# Side-chain choices in a minibinder against a thioredoxin

The target is a thiol reductase thioredoxin from Acidobacteriota.

Target sequence: MSLPRLSALVLAASAALSAQVPALDPAGLAQILKSGTWTVIEFGGPTCIPCKKMQPILADLQQHYGKRAQIRNFYVTEHLKEAREHKIMAMPTQVIFDPSGREVGRHVGFWEKGEFQAALAQAGLK

Starting minibinder sequence: GLEPVKVIKLSDKEALMLILDKDDGKYYAVRSKILEIKEGNYIIIVKHKDRILFFFVPASEVEEGQ

Here is the predicted structure of the unmutated complex.
């Protein structure tokens, strides 16, 4: 009896369907900033056009950094109070947090991928 | 980036946004659409040059136009 055929079941099907990074709720945002990992948050909305344009860029960056960073959406239109606690005045806004949970950079508006990645490198995420 | 300096409500659907564009250091007056009011904030779409932004402005910071 050959059992090696059963070990060929690889979870390969999910990569094509996960072109968008996960969205956090307020509890998830508080927890991720204590995780000890670089964190990048897009404060935006699911229907905002420049926020939609950011999604493939965020997905590409998440794939590029892997375990070195956590890149997530936070929907301001659903959680305005928590967005205001982070001094978010407009969407989209991207905020870079270091592993201690400290904000080390932010950008307002659409952020071209090359500039975004350069800013991450300048902040210390290589 | 763009920083709102002053917001004047012109009607239920429009505001005049005085913004500072930090990229060139200049002030602009931009006629903008009020999309909605939510949890005490005006949500205003601003189109400036090639940028589109959705600003959240507390109602207490919005002046009535006359």
């Amino acid at each position: 009896m050959s059992l090696p055929r059963l070990s060929a079941l690889v979870l390969a099907a999910s990569a094509a369907l996960s072109a968008q990074v996960p969205a956090l709720d307020p509890a998830g945002l508080a927890q991720i900033l204590k995780s000890g990992t670089w964190t990048v948050i897009e404060f935006g909305g699911p229907t905002c056009i420049p926020c939609k344009k950011m999604q493939p860029i965020l997905a590409d960056l998440q794939q590029h950094y892997g375990k070195r960073a956590q890149i997530r959406n936070f929907y301001v239109t659903e959680h305005l109070k928590e967005a205001r606690e982070h001094k978010i005045m407009a969407m989209p806004t991207q905020v870079i947090f270091d592993p201690s949970g400290r904000e080390v950079g932010r950008h307002v508006g659409f952020w071209e991928k090359g500039e975004f990645q350069a800013a991450l490198a300048q902040a210390g995420l290589k | 980036g763009l920083e709102p300096v002053k917001v004047i409500k012109l009607s239920d659907k429009e505001a005049l946004m005085l913004i500072l564009d930090k990229d060139d250091g200049k002030y602009y007056a931009v006629r903008s659409k009020i999309l909605e009011i939510k949890e005490g904030n005006y949500i205003i779409i601003v189109k400036h040059k090639d940028r589109i932004l959705f600003f959240f402005v507390p109602a207490s910071e919005v002046e009535e136009g006359q």

All structures and binding effects described here are predicted by computation, and none is measured in a laboratory.

## 1. F54→K

The first design makes the replacement F54→K in the starting binder, our initial parent, and predicted affinity falls sharply. F54, on binder strand 5, rests against target C48 and M91 and shares a backbone hydrogen bond with M91. With lysine, no reliable complex emerges, suggesting that a long, positively charged side chain suits this site poorly.

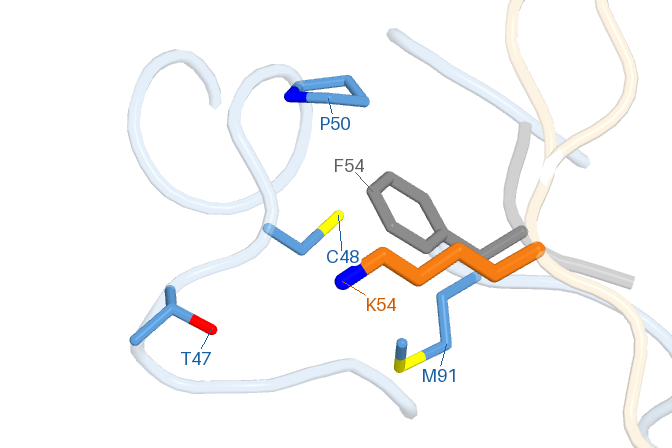
Binder F54→K, with the old side chain gray, the new one orange, and target T47, C48, P50 and M91 blue. Dashes in these pictures mark polar contacts in a single prediction; a bond that most other predictions lack is treated as absent in the text.

## 2. F54→D

With F54→D, predicted affinity is essentially unchanged, so the parent stays. Aspartate keeps the contacts with target C48 and M91, including the backbone hydrogen bond, while binder F56 gains packing against target M89. Position 54 apparently does not require an aromatic ring.

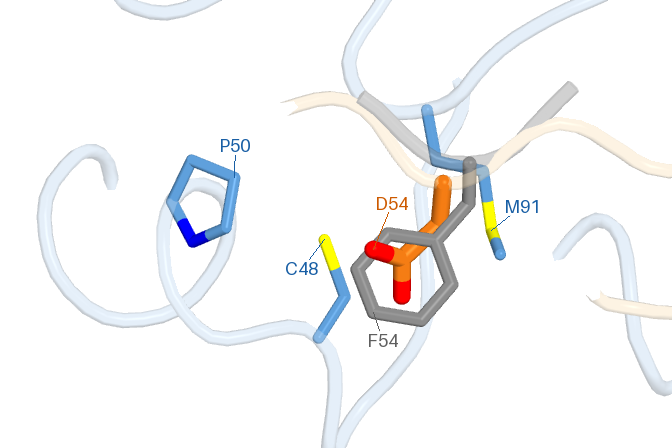
Binder F54→D beside target C48, P50 and M91.

## 3. I52→K

The replacement I52→K is expected to hurt. Isoleucine, also on strand 5, lies against the nonpolar ring of target P50, whereas the lysine design cannot be placed with confidence. A flexible, charged side chain is probably a poor substitute in this hydrophobic contact.

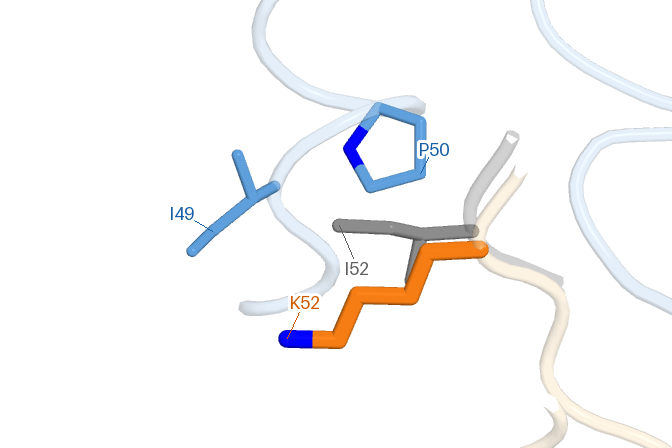
Binder I52→K near target I49 and P50.

## 4. K38→Y

The K38→Y design underperforms the parent in silico. From binder strand 3, lysine donates a hydrogen bond to the backbone of target T77. Tyrosine leaves the binding mode uncertain, perhaps because its rigid ring cannot bring a donor to the same spot.

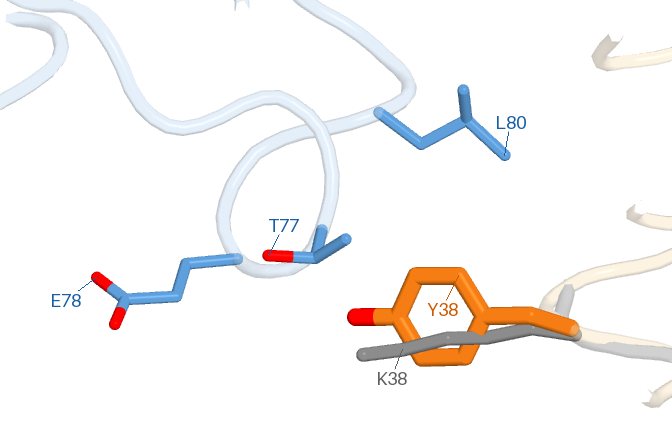
Binder K38→Y with target T77, E78 and L80.

## 5. N41→T

With N41→T, predicted affinity rises sharply, and this design becomes the parent. On binder strand 4, asparagine and threonine both only graze target L80 and R84, although binder F56 gains packing against target M89. The contacts do not explain so large an effect. One possibility is that threonine, whose β-branched shape favors strands, steadies the binder's sheet.

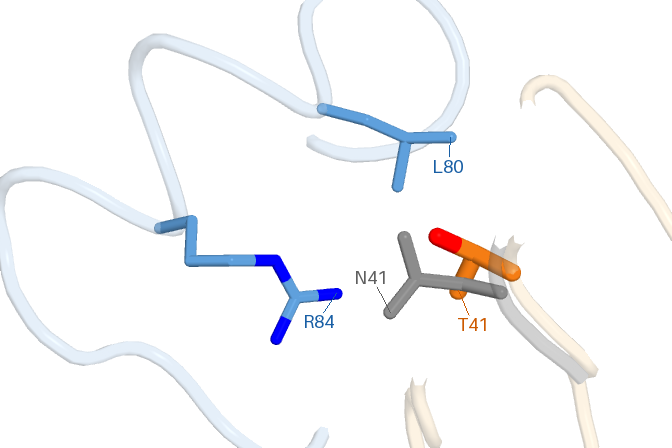
Binder N41→T near target L80 and R84.

## 6. E39→D

The predicted effect of E39→D on the new parent is negative. Glutamate reaches from a binder loop to lean on target L80, while aspartate only brushes target L80 and R84. Since the charge is the same, the loss probably comes from the shorter reach.

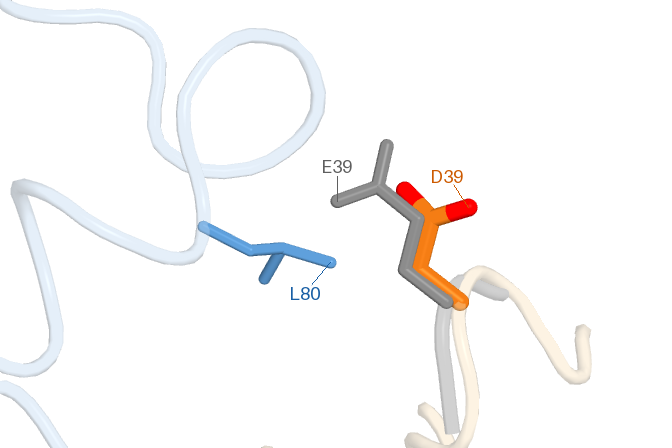
Binder E39→D beside target L80.

## 7. I43→T

Predicted affinity falls with I43→T. On binder strand 4, isoleucine has only a marginal contact with target T77, and threonine has no persistent partner. Binder K38 also loses its packing against target L80, so I43 may matter by supporting its neighbors.

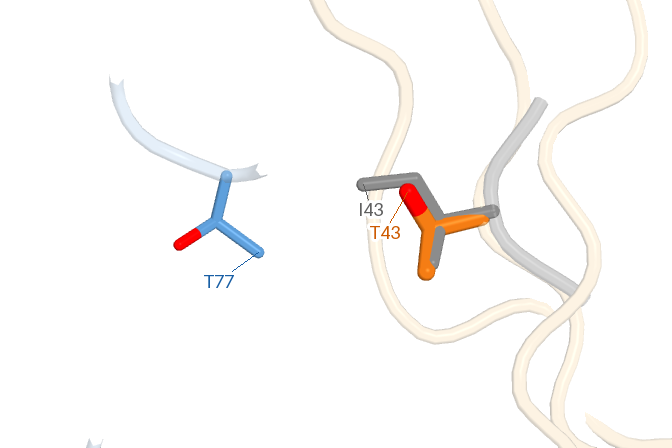
Binder I43→T near target T77.

## 8. F56→W

The replacement F56→W is expected to hurt greatly. On strand 5, F56 nestles among target V76, L80, M89, A90 and M91, and its backbone hydrogen-bonds to that of M89. Tryptophan yields no convincing bound arrangement, most likely because its double ring is too large for this hydrophobic pocket.

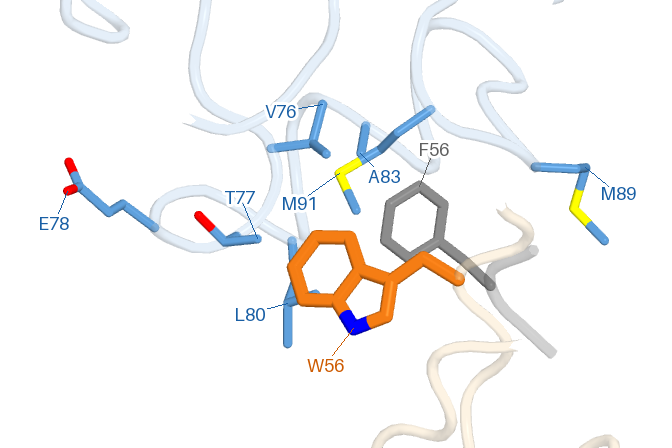
Binder F56→W among target V76, L80, M89 and M91.

## 9. F56→L

The F56→L design outperforms the parent in silico and takes its place, carrying T41 forward. Leucine keeps target V76, M89, M91 and the backbone hydrogen bond, and trades L80 and A90 for I88. Binder T41 now meets target L80, while binder F54 loses contact with target P50. A somewhat smaller hydrophobic side chain seems to settle into the pocket more comfortably.

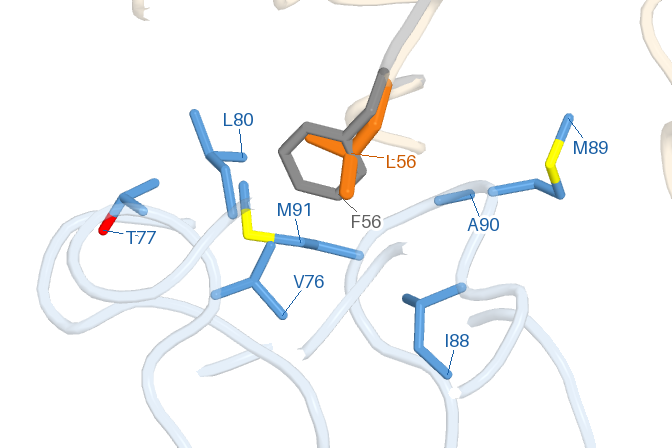
Binder F56→L among target V76, L80, I88, M89, A90 and M91.

## 10. E39→R

With E39→R, predicted affinity falls. Arginine only skims target L80, where glutamate rests against it, and binder I52 and L56 lose target P50 and I88, respectively. Taken with the aspartate design, this suggests that length alone is not enough and that charge or shape also matters.

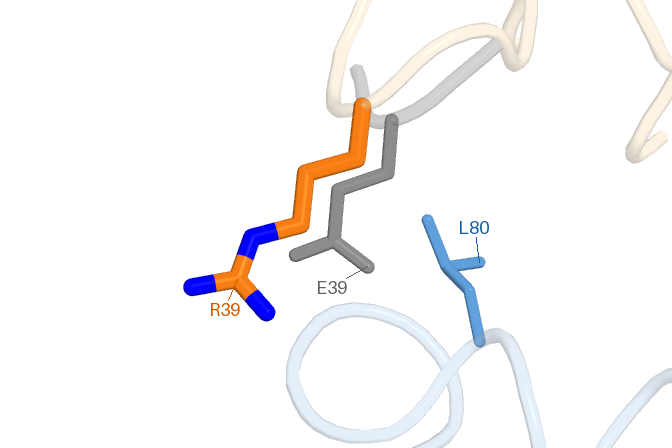
Binder E39→R beside target L80.

## 11. P58→Q

The predicted effect of P58→Q is strongly negative. Proline, further along strand 5, sits against target R84, and the glutamine design finds no dependable position on the target. Proline restricts the backbone, which may hold this part of the strand in a useful shape.

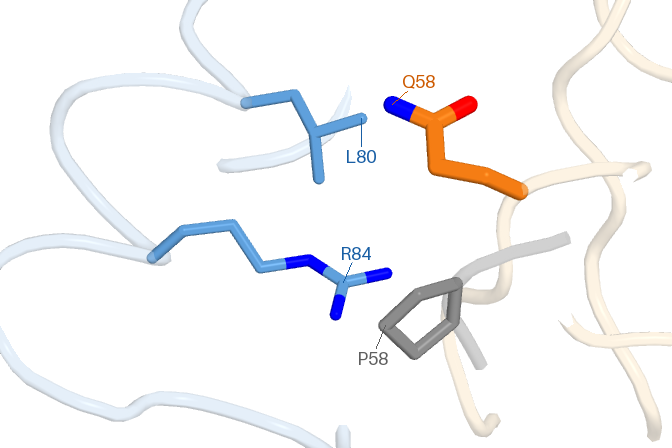
Binder P58→Q near target L80 and R84.

## 12. E36→F

The E36→F design performs about like the parent in silico and is not kept. On binder strand 3, glutamate has no lasting target contact, whereas phenylalanine reaches target T77. Binder L56 meanwhile exchanges target I88 for A90. An added contact does not necessarily add predicted affinity.

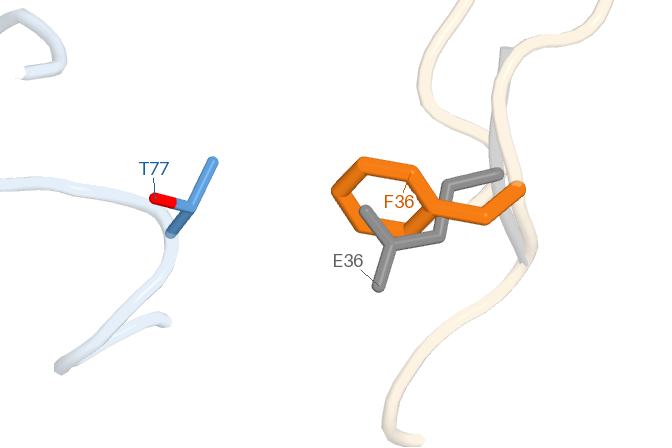
Binder E36→F beside target T77.

## 13. L56→V

The replacement L56→V is expected to hurt. Valine retains target V76, M89, M91 and the backbone hydrogen bond, but touches A90 instead of I88, and binder F54 regains target P50. Valine probably underfills the pocket, leaving leucine the closest fit of the side chains compared here.

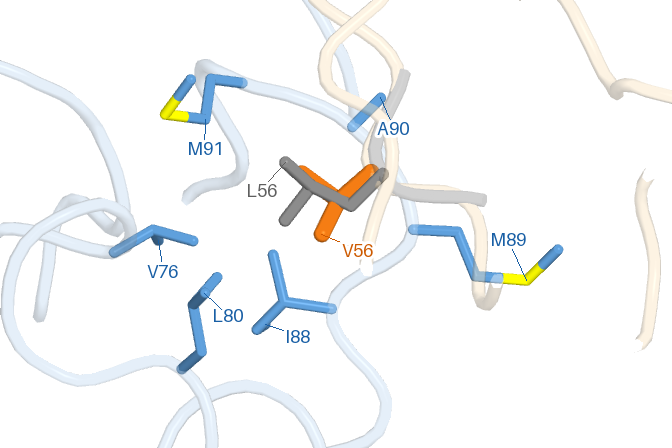
Binder L56→V among target V76, I88, M89, A90 and M91.

## 14. L53→H

Predicted affinity falls steeply with L53→H. On strand 5, leucine makes a hydrophobic contact with target V108. Histidine finds no stable partner, and binder I52 also comes away from target P50. The polar ring seems a poor match for this nonpolar patch.

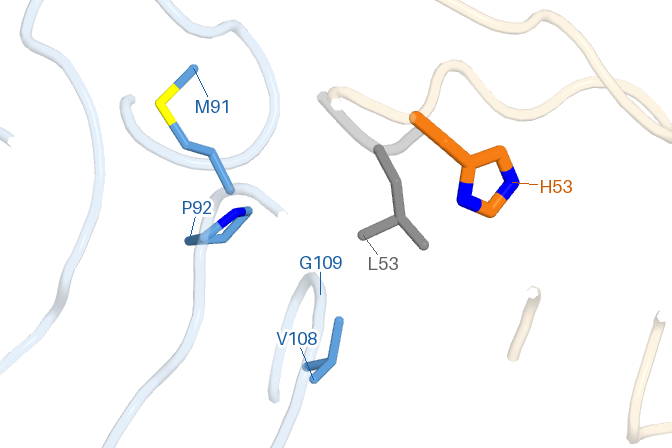
Binder L53→H with target M91, P92, V108 and G109.

## 15. P58→W

The P58→W design underperforms by a wide margin in silico. Tryptophan contacts target R84 as proline does, but binder L56 loses target I88. Touching R84 is evidently insufficient, and both replacements here are consistent with a need for proline's compactness or rigidity.

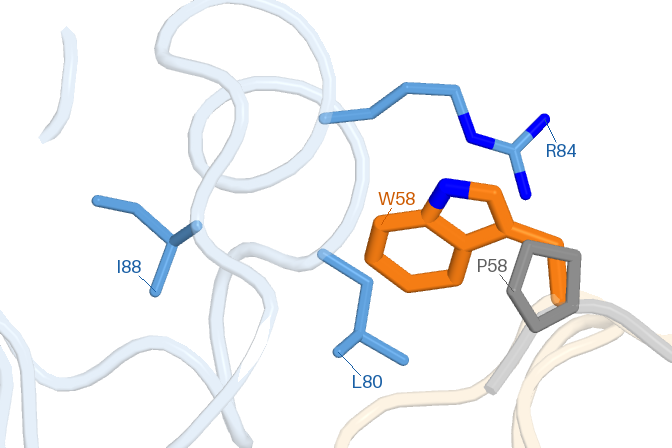
Binder P58→W near target L80, R84 and I88.

## 16. I52→W

For I52→W, the predicted effect is large and negative. Tryptophan preserves the contact with target P50, yet binder L56 parts from target I88. Extra bulk may shift how the whole strand sits. Along with the lysine design, this points to a preference for a compact hydrophobic residue.

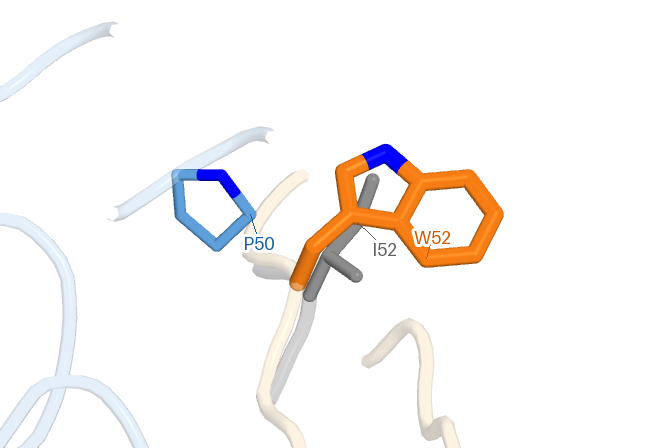
Binder I52→W beside target P50.

## 17. L53→M

With L53→M, predicted affinity falls. Methionine lies against target G109 instead of V108, while binder F54 picks up target P50. Staying nonpolar costs less than histidine does, but leucine's branched shape appears to match V108 better.

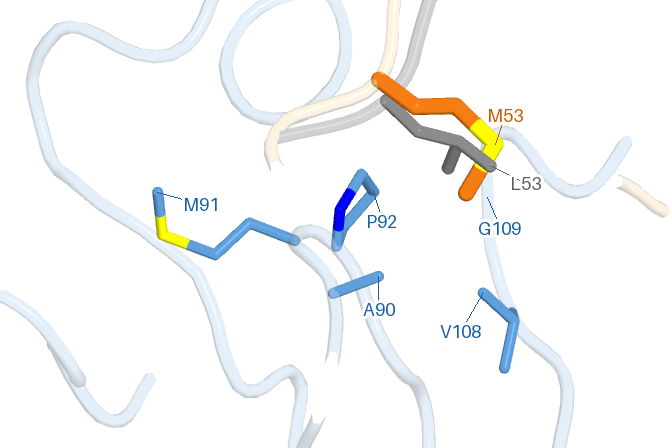
Binder L53→M with target A90, M91, P92, V108 and G109.

## 18. F54→D

The replacement F54→D is now made in the parent carrying T41 and L56, and predicted affinity rises, making this the new parent. Like phenylalanine, aspartate contacts target C48 and M91 and keeps the backbone hydrogen bond to M91, so the contacts leave the gain unexplained. Its negative charge might suit the start of the target helix just after C48, which would also fit lysine's poor showing.

The same replacement is neutral in design 2. Its benefit therefore seems to depend on binder T41, L56 or both.

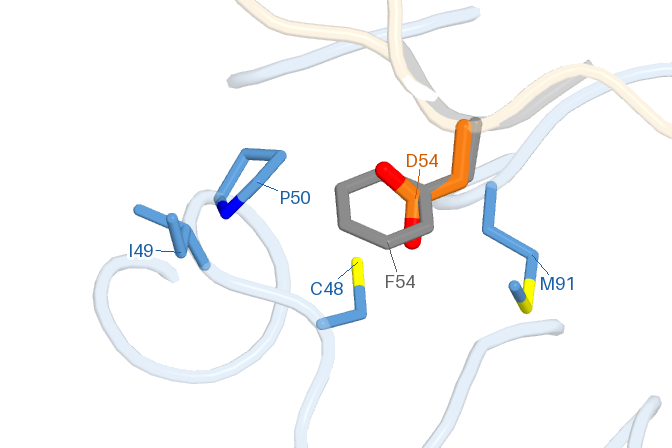
Binder F54→D beside target C48, I49, P50 and M91.

## 19. I45→R

The predicted effect of I45→R is roughly neutral, and the parent stays. On binder strand 4, isoleucine only grazes target I49, whereas arginine lies against it and hydrogen-bonds to the backbone of target T47. The cost of ordering and desolvating a long, charged side chain may cancel those gains.

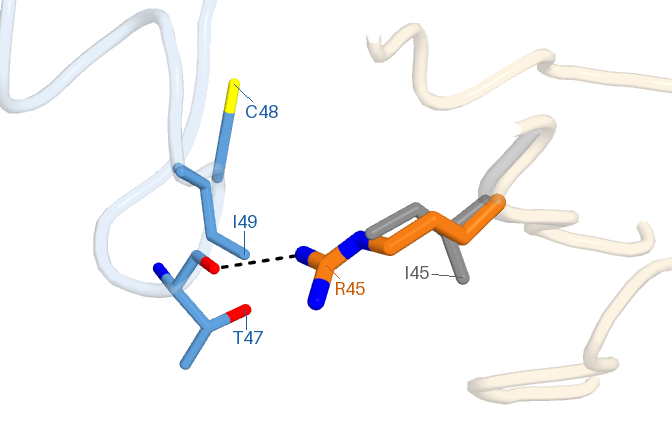
Binder I45→R near target T47, C48 and I49.

## The final design

Design 18 is the best overall. It combines N41→T, F54→D and F56→L, has a confidently modelled interface, and far outperforms the starting binder in silico.

Final sequence: GLEPVKVIKLSDKEALMLILDKDDGKYYAVRSKILEIKEGTYIIIVKHKDRILDFLVPASEVEEGQ

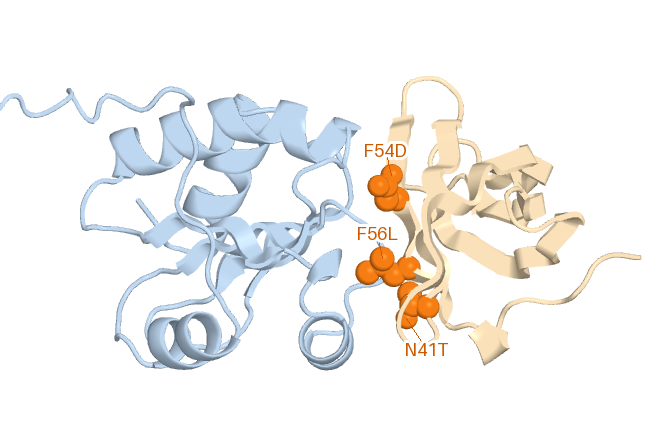
The final complex, with the target pale blue, the binder pale orange, and side chains that differ from the start as orange spheres.

## What this target wants from a binder

The predictions favor an interface built on binder strand 5, with backbone hydrogen bonds from positions 54 and 56 to target M91 and M89. Along this strand they favor moderately sized, branched hydrophobic residues: I52 against target P50, L53 against target V108, and L56 among target V76, I88 and M89. Aspartate is preferred at 54 once T41 and L56 are present, and proline at 58. Binder F55 contacts target A90, but no alternative is tested.

Beside the strand, the favored binder residues K38, E39 and T41 gather around target L80, with K38 also hydrogen-bonding to the backbone of target T77. Binder I43 appears worth keeping despite little direct contact.

In the binder, the predictions argue against tryptophan at 52, 56 or 58, lysine at 52 or 54, histidine or methionine at 53, and shrinking 56 to valine. Extra contacts from 36 or 45 bring no clear benefit, so fit at the existing interface appears to matter more than enlarging it.